The target is a CASTOR ACT domain-containing protein from Tremellales fungi, possibly a single domain of it. Its site includes the edge of a β-sheet, neighboring loops and a helix.

Target sequence: MTPPDKSSPALHLLVQPYLLYTLQYPASTPVPPSLFTGKHPFLSVTSSPGEITLVIGRDDEAGGTNTTSSAAGDVDLWEELGMGRPRESAGPWRAFRVRGPLDLSLTGILNELTTPLRHASVPIYALSTWDTDYVLVRSDRLDEAVRALEADGWEVIQPGQGA

The starting design is a 93-residue minibinder: GYDEYFEGATISVSVFDYEYDGNNYLQIVVLIKVKDDGSIIQITFAILLNNKSDDEIEKAIRDRLKRVFGDDYKKLIDRIVKMIMDAIKEYYN

Predicted complex (target, then binder):
């Protein structure tokens, strides 16, 4: 078993500049078509038995400030979506995007990525898509996650400076 | 070990087919909620159905899951493959 070559540019971890939220709805909840034409930097809609889950990115107005206006953000979030109050919600999250693309010759990539986070006791929400993998961590655990990943040999790239 | 991490995990599978650009695809979503720490792993992919046998479909699914887990989690992969193949049978019956 050969571990992946973490020096490969395809395996660089790109810290996304936006916050994400997860919203859970009952399975019967209508999903308006306007959700898909919106201006979200990230959107995932998943239908599974008993539930619909949204993972949605919002532009980071505060750029990492410690503002406490999350309540206004929470209300604005589902009002903009037209889906009503979720059954459950979680966030804010920050995401690592594996640069990709990840073809099928690369094996165990998500497992290798999440193992150091598990060892650091950082819970995750991982999304493995066709082209690449995303790993979400709570926003207040981001620095800890970065240190764990770098200690494991991953190259972590922060968003560009505000140029 | 790692087998213990996924022990007791809640795994759900959903499938639906669609047509795109003249081809028939099956979208597959696997959602794993890890009991130990509440972590969630979601795997989303589509497979081309056109003229594929059940064996070819199963192999495509295994290959996709190996990208996620690698070779050390054969037991977990076998479980998820069975759940997906069962869901496909239910979807078309």
């Amino acid at each position: 078993m050969t571990p992946p070559d973490k020096s490969s540019p395809a395996l660089h971890l790109l810290v996304q500049p936006y916050l994400l939220y997860t919203l859970q709805y009952p399975a019967s909840t209508p999903v308006p078509p306007s959700l898909f034409t919106g201006k979200h930097p990230f959107l995932s809609v998943t239908s599974s038995p008993g539930e619909i889950t949204l993972v949605i990115g919002r532009d980071d107005e505060a750029g990492g400030t410690n503002t406490t206006s999350s309540a206004a953000g929470d209300v604005d979030l589902w009002e903009e979506l037209g889906m009503g109050r979720p059954r459950e919600s979680a966030g804010p999250w920050r995401a690592f995007r594996v640069r990709g693309p990840l073809d099928l010759s690369l094996t165990g990539i998500l497992n290798e990525l999440t193992t150091p986070l598990r060892h650091a006791s950082v819970p995750i929400y991982a999304l493995s898509t066709w082209d690449t993998d995303y790993v979400l961590v709570r926003s207040d655990r981001l620095d800890e996650a970065v240190r764990a990943l770098e200690a494991d040999g991953w190259e972590v790239i922060q968003p560009g400076q505000g140029a | 070990g790692y087998d213990e991490y996924f022990e007791g995990a809640t795994i759900s599978v959903s499938v639906f087919d669609y047509e795109y650009d003249g081809n028939n695809y099956l979208q597959i979503v696997v959602l794993i909620k890890v009991k130990d720490d509440g972590s969630i792993i979601q795997i989303t992919f589509a497979i081309l159905l056109n003229n594929k046998s059940d064996d070819e479909i199963e192999k495509a699914i295994r290959d996709r899951l190996k990208r996620v887990f690698g070779d050390d989690y054969k037991k977990l992969i076998d479980r998820i493959v069975k759940m997906i193949m069962d869901a496909i049978k239910e979807y078309y019956n």

All structures and outcomes here are computed, not measured, and reflect how a model rates each variant's interface. Each step mutates the binder and is compared with the baseline, the best design so far.

## Step 1: positions 46 and 68

Problem: What happens on mutating alanine 46 to phenylalanine in strand 3 and valine 68 to glutamine in helix 2?

Solution: The variant ranks far lower and is dropped. Phe46 rests against target Trp130, and Gln68 hydrogen-bonds to target Ser128. However, binder Arg64 loses its bond to that serine, suggesting competition, while binder Ser14 and Arg67 lose bonds to the target backbone.

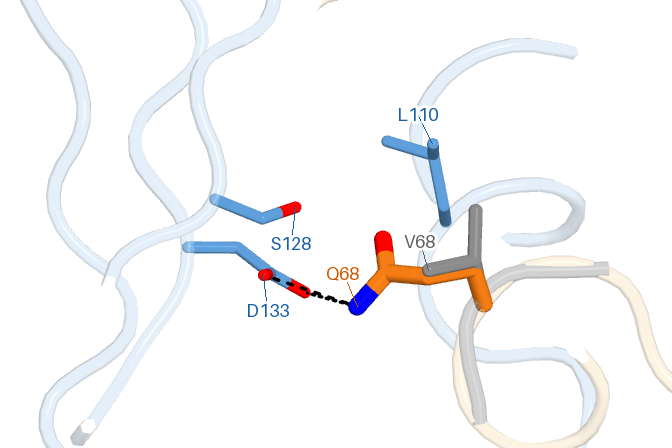
Valine 68 (gray) to glutamine (orange), with target Leu110, Ser128 and Asp133 in blue. Only one of the repeated predictions is pictured each time, with dashes for its possible hydrogen bonds; the text goes by what most predictions agree on, which may be fewer bonds.

## Step 2: positions 2 and 68

Problem: How does tyrosine 2 to isoleucine, in helix 1, fare with valine 68 to alanine?

Solution: The pair is predicted to be neutral and is not kept. Ile2 gives up the tyrosine's contacts with target Thr115 and Arg118. The small Ala68 still reaches target Leu110 and adds a backbone bond to it.

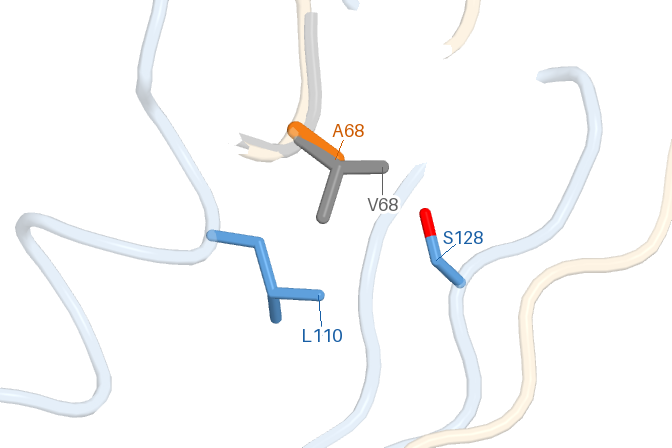
Valine 68 to alanine, with target Leu110 and Ser128.

## Step 3: positions 68 and 70

Problem: What about valine 68 to histidine, with glycine 70 to valine in the following loop?

Solution: This scores below the baseline. Like glutamine, His68 bonds to target Ser128 while binder Arg64 loses that bond, so a large polar side chain may intrude here. Binder Arg67 also releases target Leu102. Val70 only grazes the target, but could strain the loop.

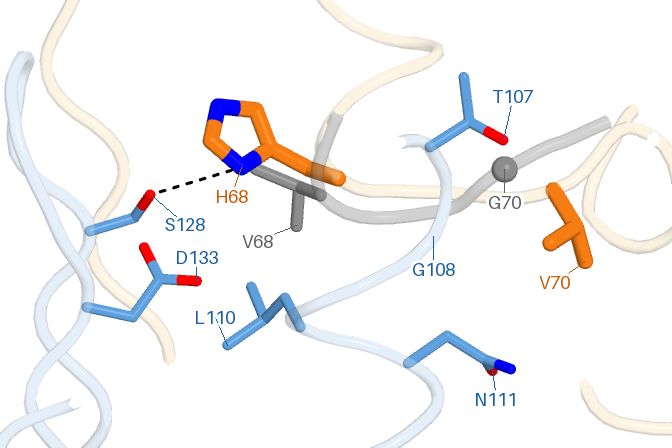
Valine 68 to histidine and glycine 70 to valine, with target Gly108, Leu110 and Ser128.

## Step 4: positions 5 and 42

Problem: What follows from tyrosine 5 to aspartate in helix 1 and glutamine 42 to histidine in strand 3?

Solution: The design ranks lower. Asp5 loses the tyrosine's contact with target Arg118, despite their opposite charges. His42 preserves hydrogen bonds to target Thr46 and Tyr125, but binder Ile41 slips off target Ala126. Either mutation could be responsible.

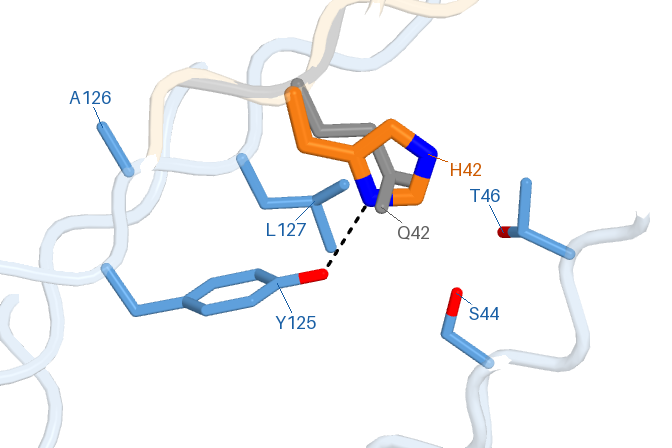
Glutamine 42 to histidine, with target Thr46, Tyr125 and Leu127.

## Step 5: positions 42 and 66

Problem: How does glutamine 42 to asparagine do alongside lysine 66 to arginine in helix 2?

Solution: It scores level with the baseline, which stays. The shorter Asn42 bonds to target Thr46 but no longer to Tyr125. Arg66, like lysine, holds target Gly108 through its backbone.

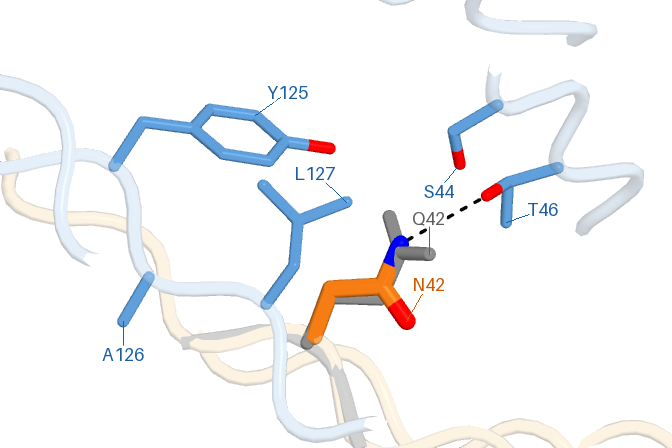
Glutamine 42 to asparagine, with target Thr46, Tyr125 and Leu127.

## Step 6: positions 40 and 44

Problem: What do isoleucine 40 to tryptophan and threonine 44 to histidine do in strand 3?

Solution: They are predicted to be strongly deleterious. Trp40 retains isoleucine's contacts, and His44 gains contacts with target Thr46 and Leu127. These do not explain the drop, though bulky rings may crowd the paired strands.

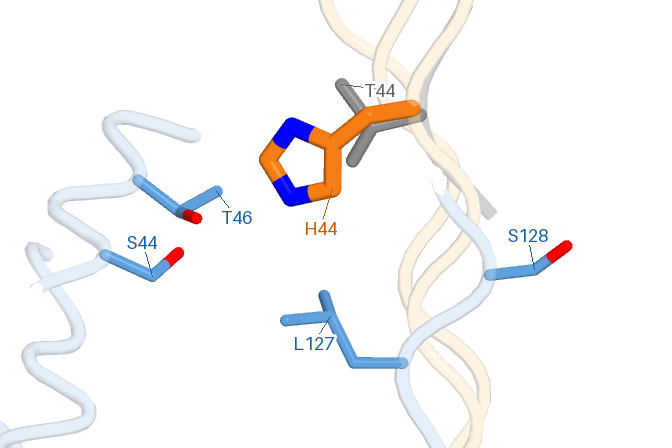
Threonine 44 to histidine, with target Thr46, Leu127 and Ser128.

## Step 7: positions 12 and 69

Problem: What comes of serine 12 to proline in strand 1 and phenylalanine 69 to leucine in helix 2?

Solution: The pair ranks lower. Pro12 moves closer to target Pro49, position 69 remains peripheral, and binder Arg67 loses its bond to target Leu102. Proline may disturb the strand, or leucine may support the helix less well.

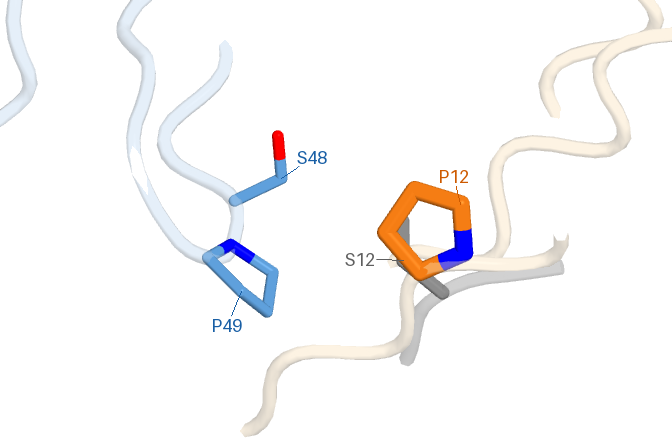
Serine 12 to proline, with target Ser48 and Pro49.

## Step 8: positions 66 and 68

Problem: What if lysine 66 to arginine accompanies valine 68 to serine?

Solution: The variant ranks higher, and both mutations enter the baseline. Arg66 keeps the backbone bond to target Gly108. Ser68 adds one to target Leu110, but so did alanine and glutamine, so that alone cannot explain the gain. A small polar residue may fit without displacing binder Arg64, though its effect is not isolated.

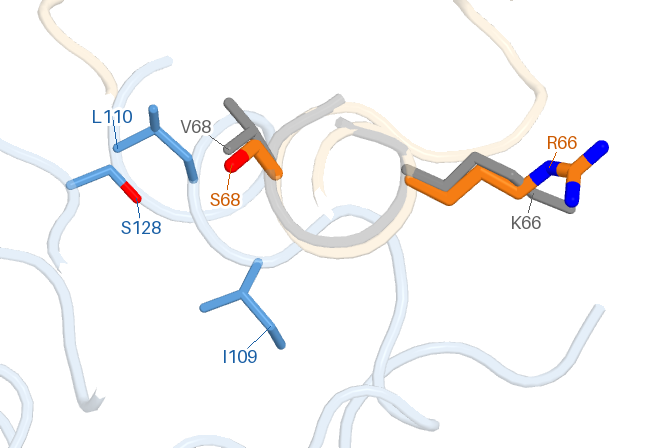
Valine 68 to serine and lysine 66 to arginine, with target Ile109, Leu110 and Ser128.

## Step 9: positions 31 and 46

Problem: How do leucine 31 to phenylalanine, in strand 2, and alanine 46 to valine fare?

Solution: The ranking is essentially unchanged, and neither is kept. Phe31 trades faint contacts with target Ser48 and Glu51 for equally faint ones with Thr53 and Tyr125. Val46, like alanine, only brushes target Trp130.

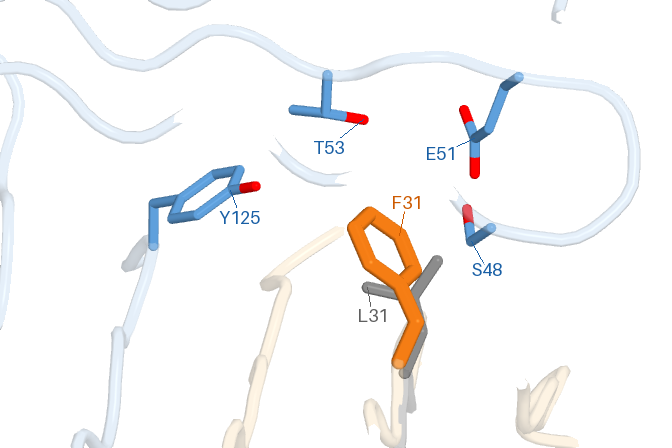
Leucine 31 to phenylalanine, with target Ser48, Glu51, Thr53 and Tyr125.

## Step 10: positions 63 and 73

Problem: What results from aspartate 63 to lysine in helix 2 and tyrosine 73 to leucine in the next loop?

Solution: The pair is predicted to be beneficial and joins the baseline. Lys63 lies against target Leu104, which aspartate hardly reached, plausibly using its long hydrocarbon stem. Leu73 loses a hydrogen bond to target Asn111 but stays in contact. The credit cannot be divided.

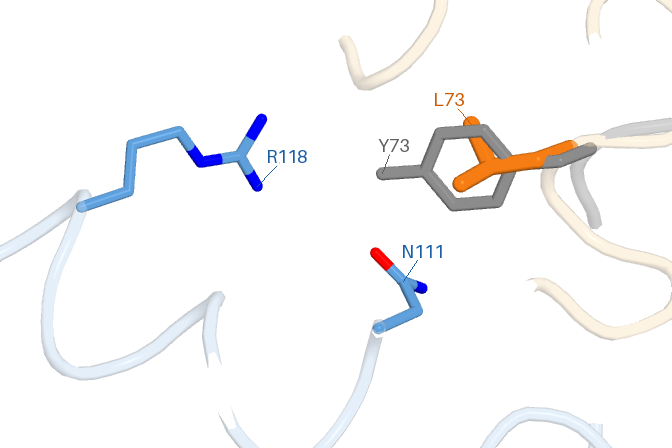
Tyrosine 73 to leucine, with target Asn111 and Arg118.

## Step 11: positions 31 and 43

Problem: What about leucine 31 to methionine, with isoleucine 43 to tyrosine in strand 3?

Solution: This scores below the baseline. Met31 remains marginal, and Tyr43 still meets target Ser128. However, binder Thr44 loses its backbone pairing with that serine, binder Arg64 loses its bond there, and binder Lys63 leaves target Leu104. The larger ring may wedge the surfaces apart.

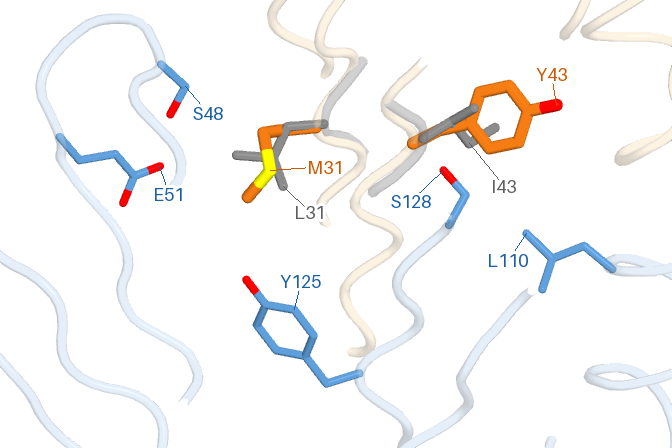
Leucine 31 to methionine and isoleucine 43 to tyrosine, with target Glu51, Leu110, Tyr125 and Ser128.

## Step 12: positions 42 and 46

Problem: How does glutamine 42 to asparagine combine with alanine 46 to proline?

Solution: The prediction is neutral, so the baseline stands. Asn42 preserves the strand pairing, and Pro46 settles against target Trp130. Bonds to target Tyr125 and Ser47 are lost without evident net cost.

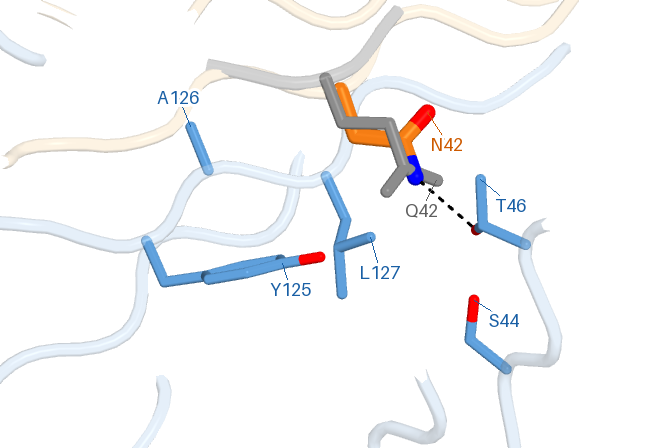
Glutamine 42 to asparagine, with target Thr46, Tyr125 and Ala126.

## Step 13: positions 4 and 42

Problem: What happens with glutamate 4 to glycine, in helix 1, and glutamine 42 to asparagine?

Solution: The design ranks about the same and is set aside. Neither residue at position 4 engages the target steadily. Asn42 again loses target Tyr125, suggesting that this bond is dispensable.

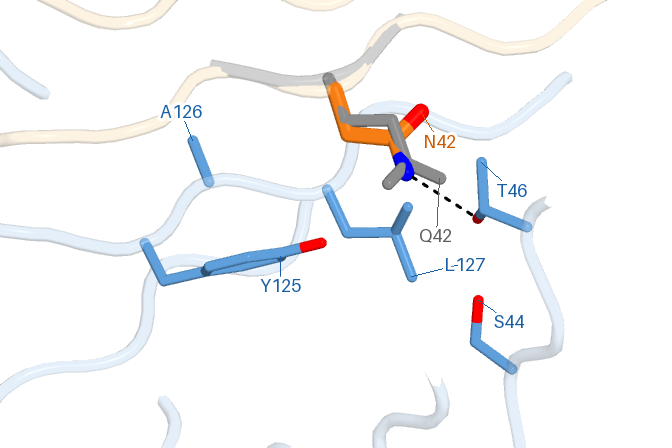
Glutamine 42 to asparagine, with target Thr46, Tyr125 and Leu127.

## Step 14: positions 46 and 67

Problem: What follows from alanine 46 to valine with arginine 67 to glutamate in helix 2?

Solution: The variant scores far below the baseline. Arg67 bonded to the backbones of target Leu102, Thr129 and Trp130 and lay against Leu102, Leu104 and Leu106. Glu67 keeps only a backbone bond to target Gly108, and binder Lys63 and Arg66 lose contacts too. Val46 was tolerated in step 9, so the likely cause is glutamate, which is shorter and cannot donate hydrogen bonds to carbonyls.

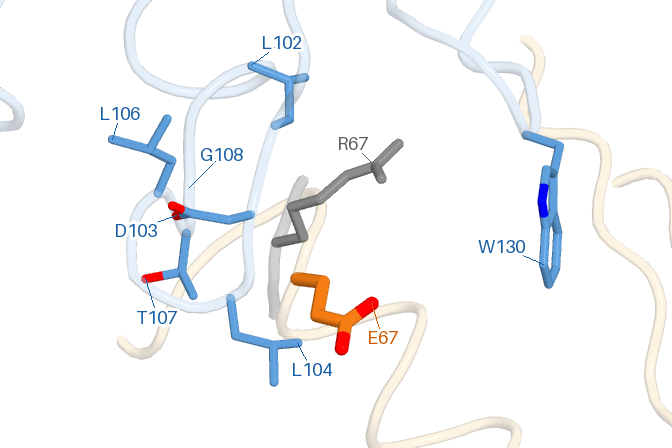
Arginine 67 to glutamate, with target Leu102, Leu104, Leu106 and Trp130.

## Step 15: positions 34 and 42

Problem: How does valine 34 to isoleucine, in strand 2, fare with glutamine 42 to asparagine?

Solution: The pair is predicted to be neutral and is not adopted. Position 34 stays out of the interface, while Asn42 holds its bonds to target Thr46, Ala126 and Ser128.

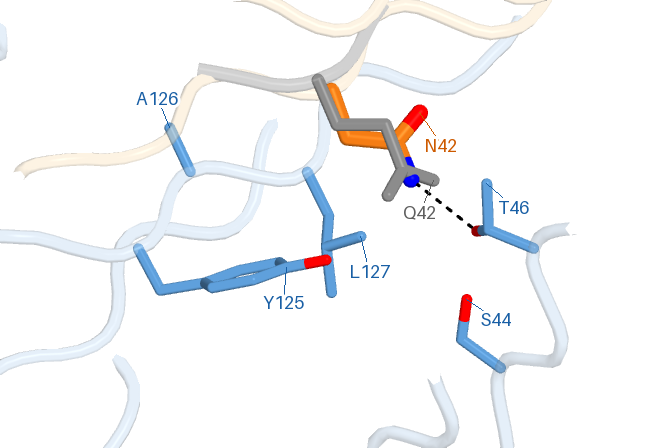
Glutamine 42 to asparagine, with target Thr46 and Ala126.

## Step 16: positions 26 and 42

Problem: What does leucine 26 to valine, in strand 2, do with glutamine 42 to asparagine?

Solution: It scores on a par with the baseline, which remains. Position 26 makes no lasting target contact, Asn42 behaves as before, and binder Ser14 releases target Ser47 without an apparent penalty.

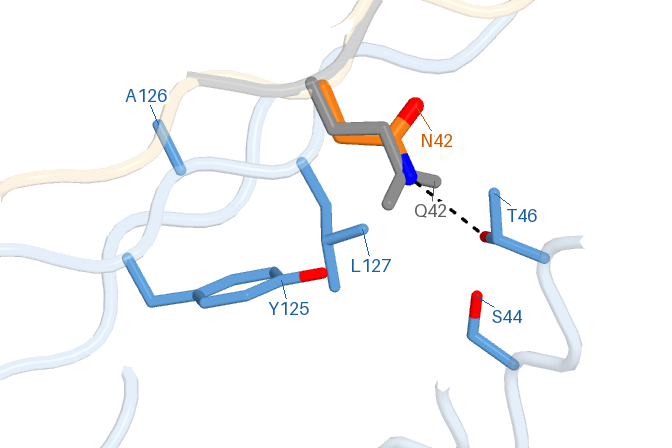
Glutamine 42 to asparagine, with target Thr46, Tyr125 and Leu127.

## What the target wants

The best design comes from step 10 and carries Lys63, Arg66, Ser68 and Leu73. It ranks above the start, with a confidently predicted interface: GYDEYFEGATISVSVFDYEYDGNNYLQIVVLIKVKDDGSIIQITFAILLNNKSDDEIEKAIRKRLRRSFGDDLKKLIDRIVKMIMDAIKEYYN

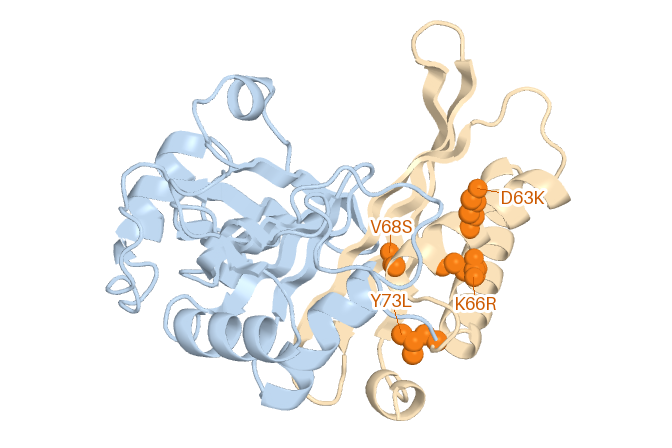
The final complex, with the target pale blue, the binder pale orange and mutated side chains as orange spheres.

The predictions favor a binder whose residues 40 to 44 pair with target Ile124, Ala126 and Ser128. Compact side chains suit that strand, with glutamine or asparagine at 42 bonding to target Thr46.

In helix 2, they favor Arg67 reaching the target's loop backbones and leucines, Arg64 bonding to target Ser128, and a small residue at 68, preferably serine, beside target Leu110. Lys63 against target Leu104 and Leu73 against target Asn111 are favored as a pair.

Judging from paired mutations, the choices to avoid are glutamate at 67, glutamine or histidine at 68, and large rings at 40, 43 or 44.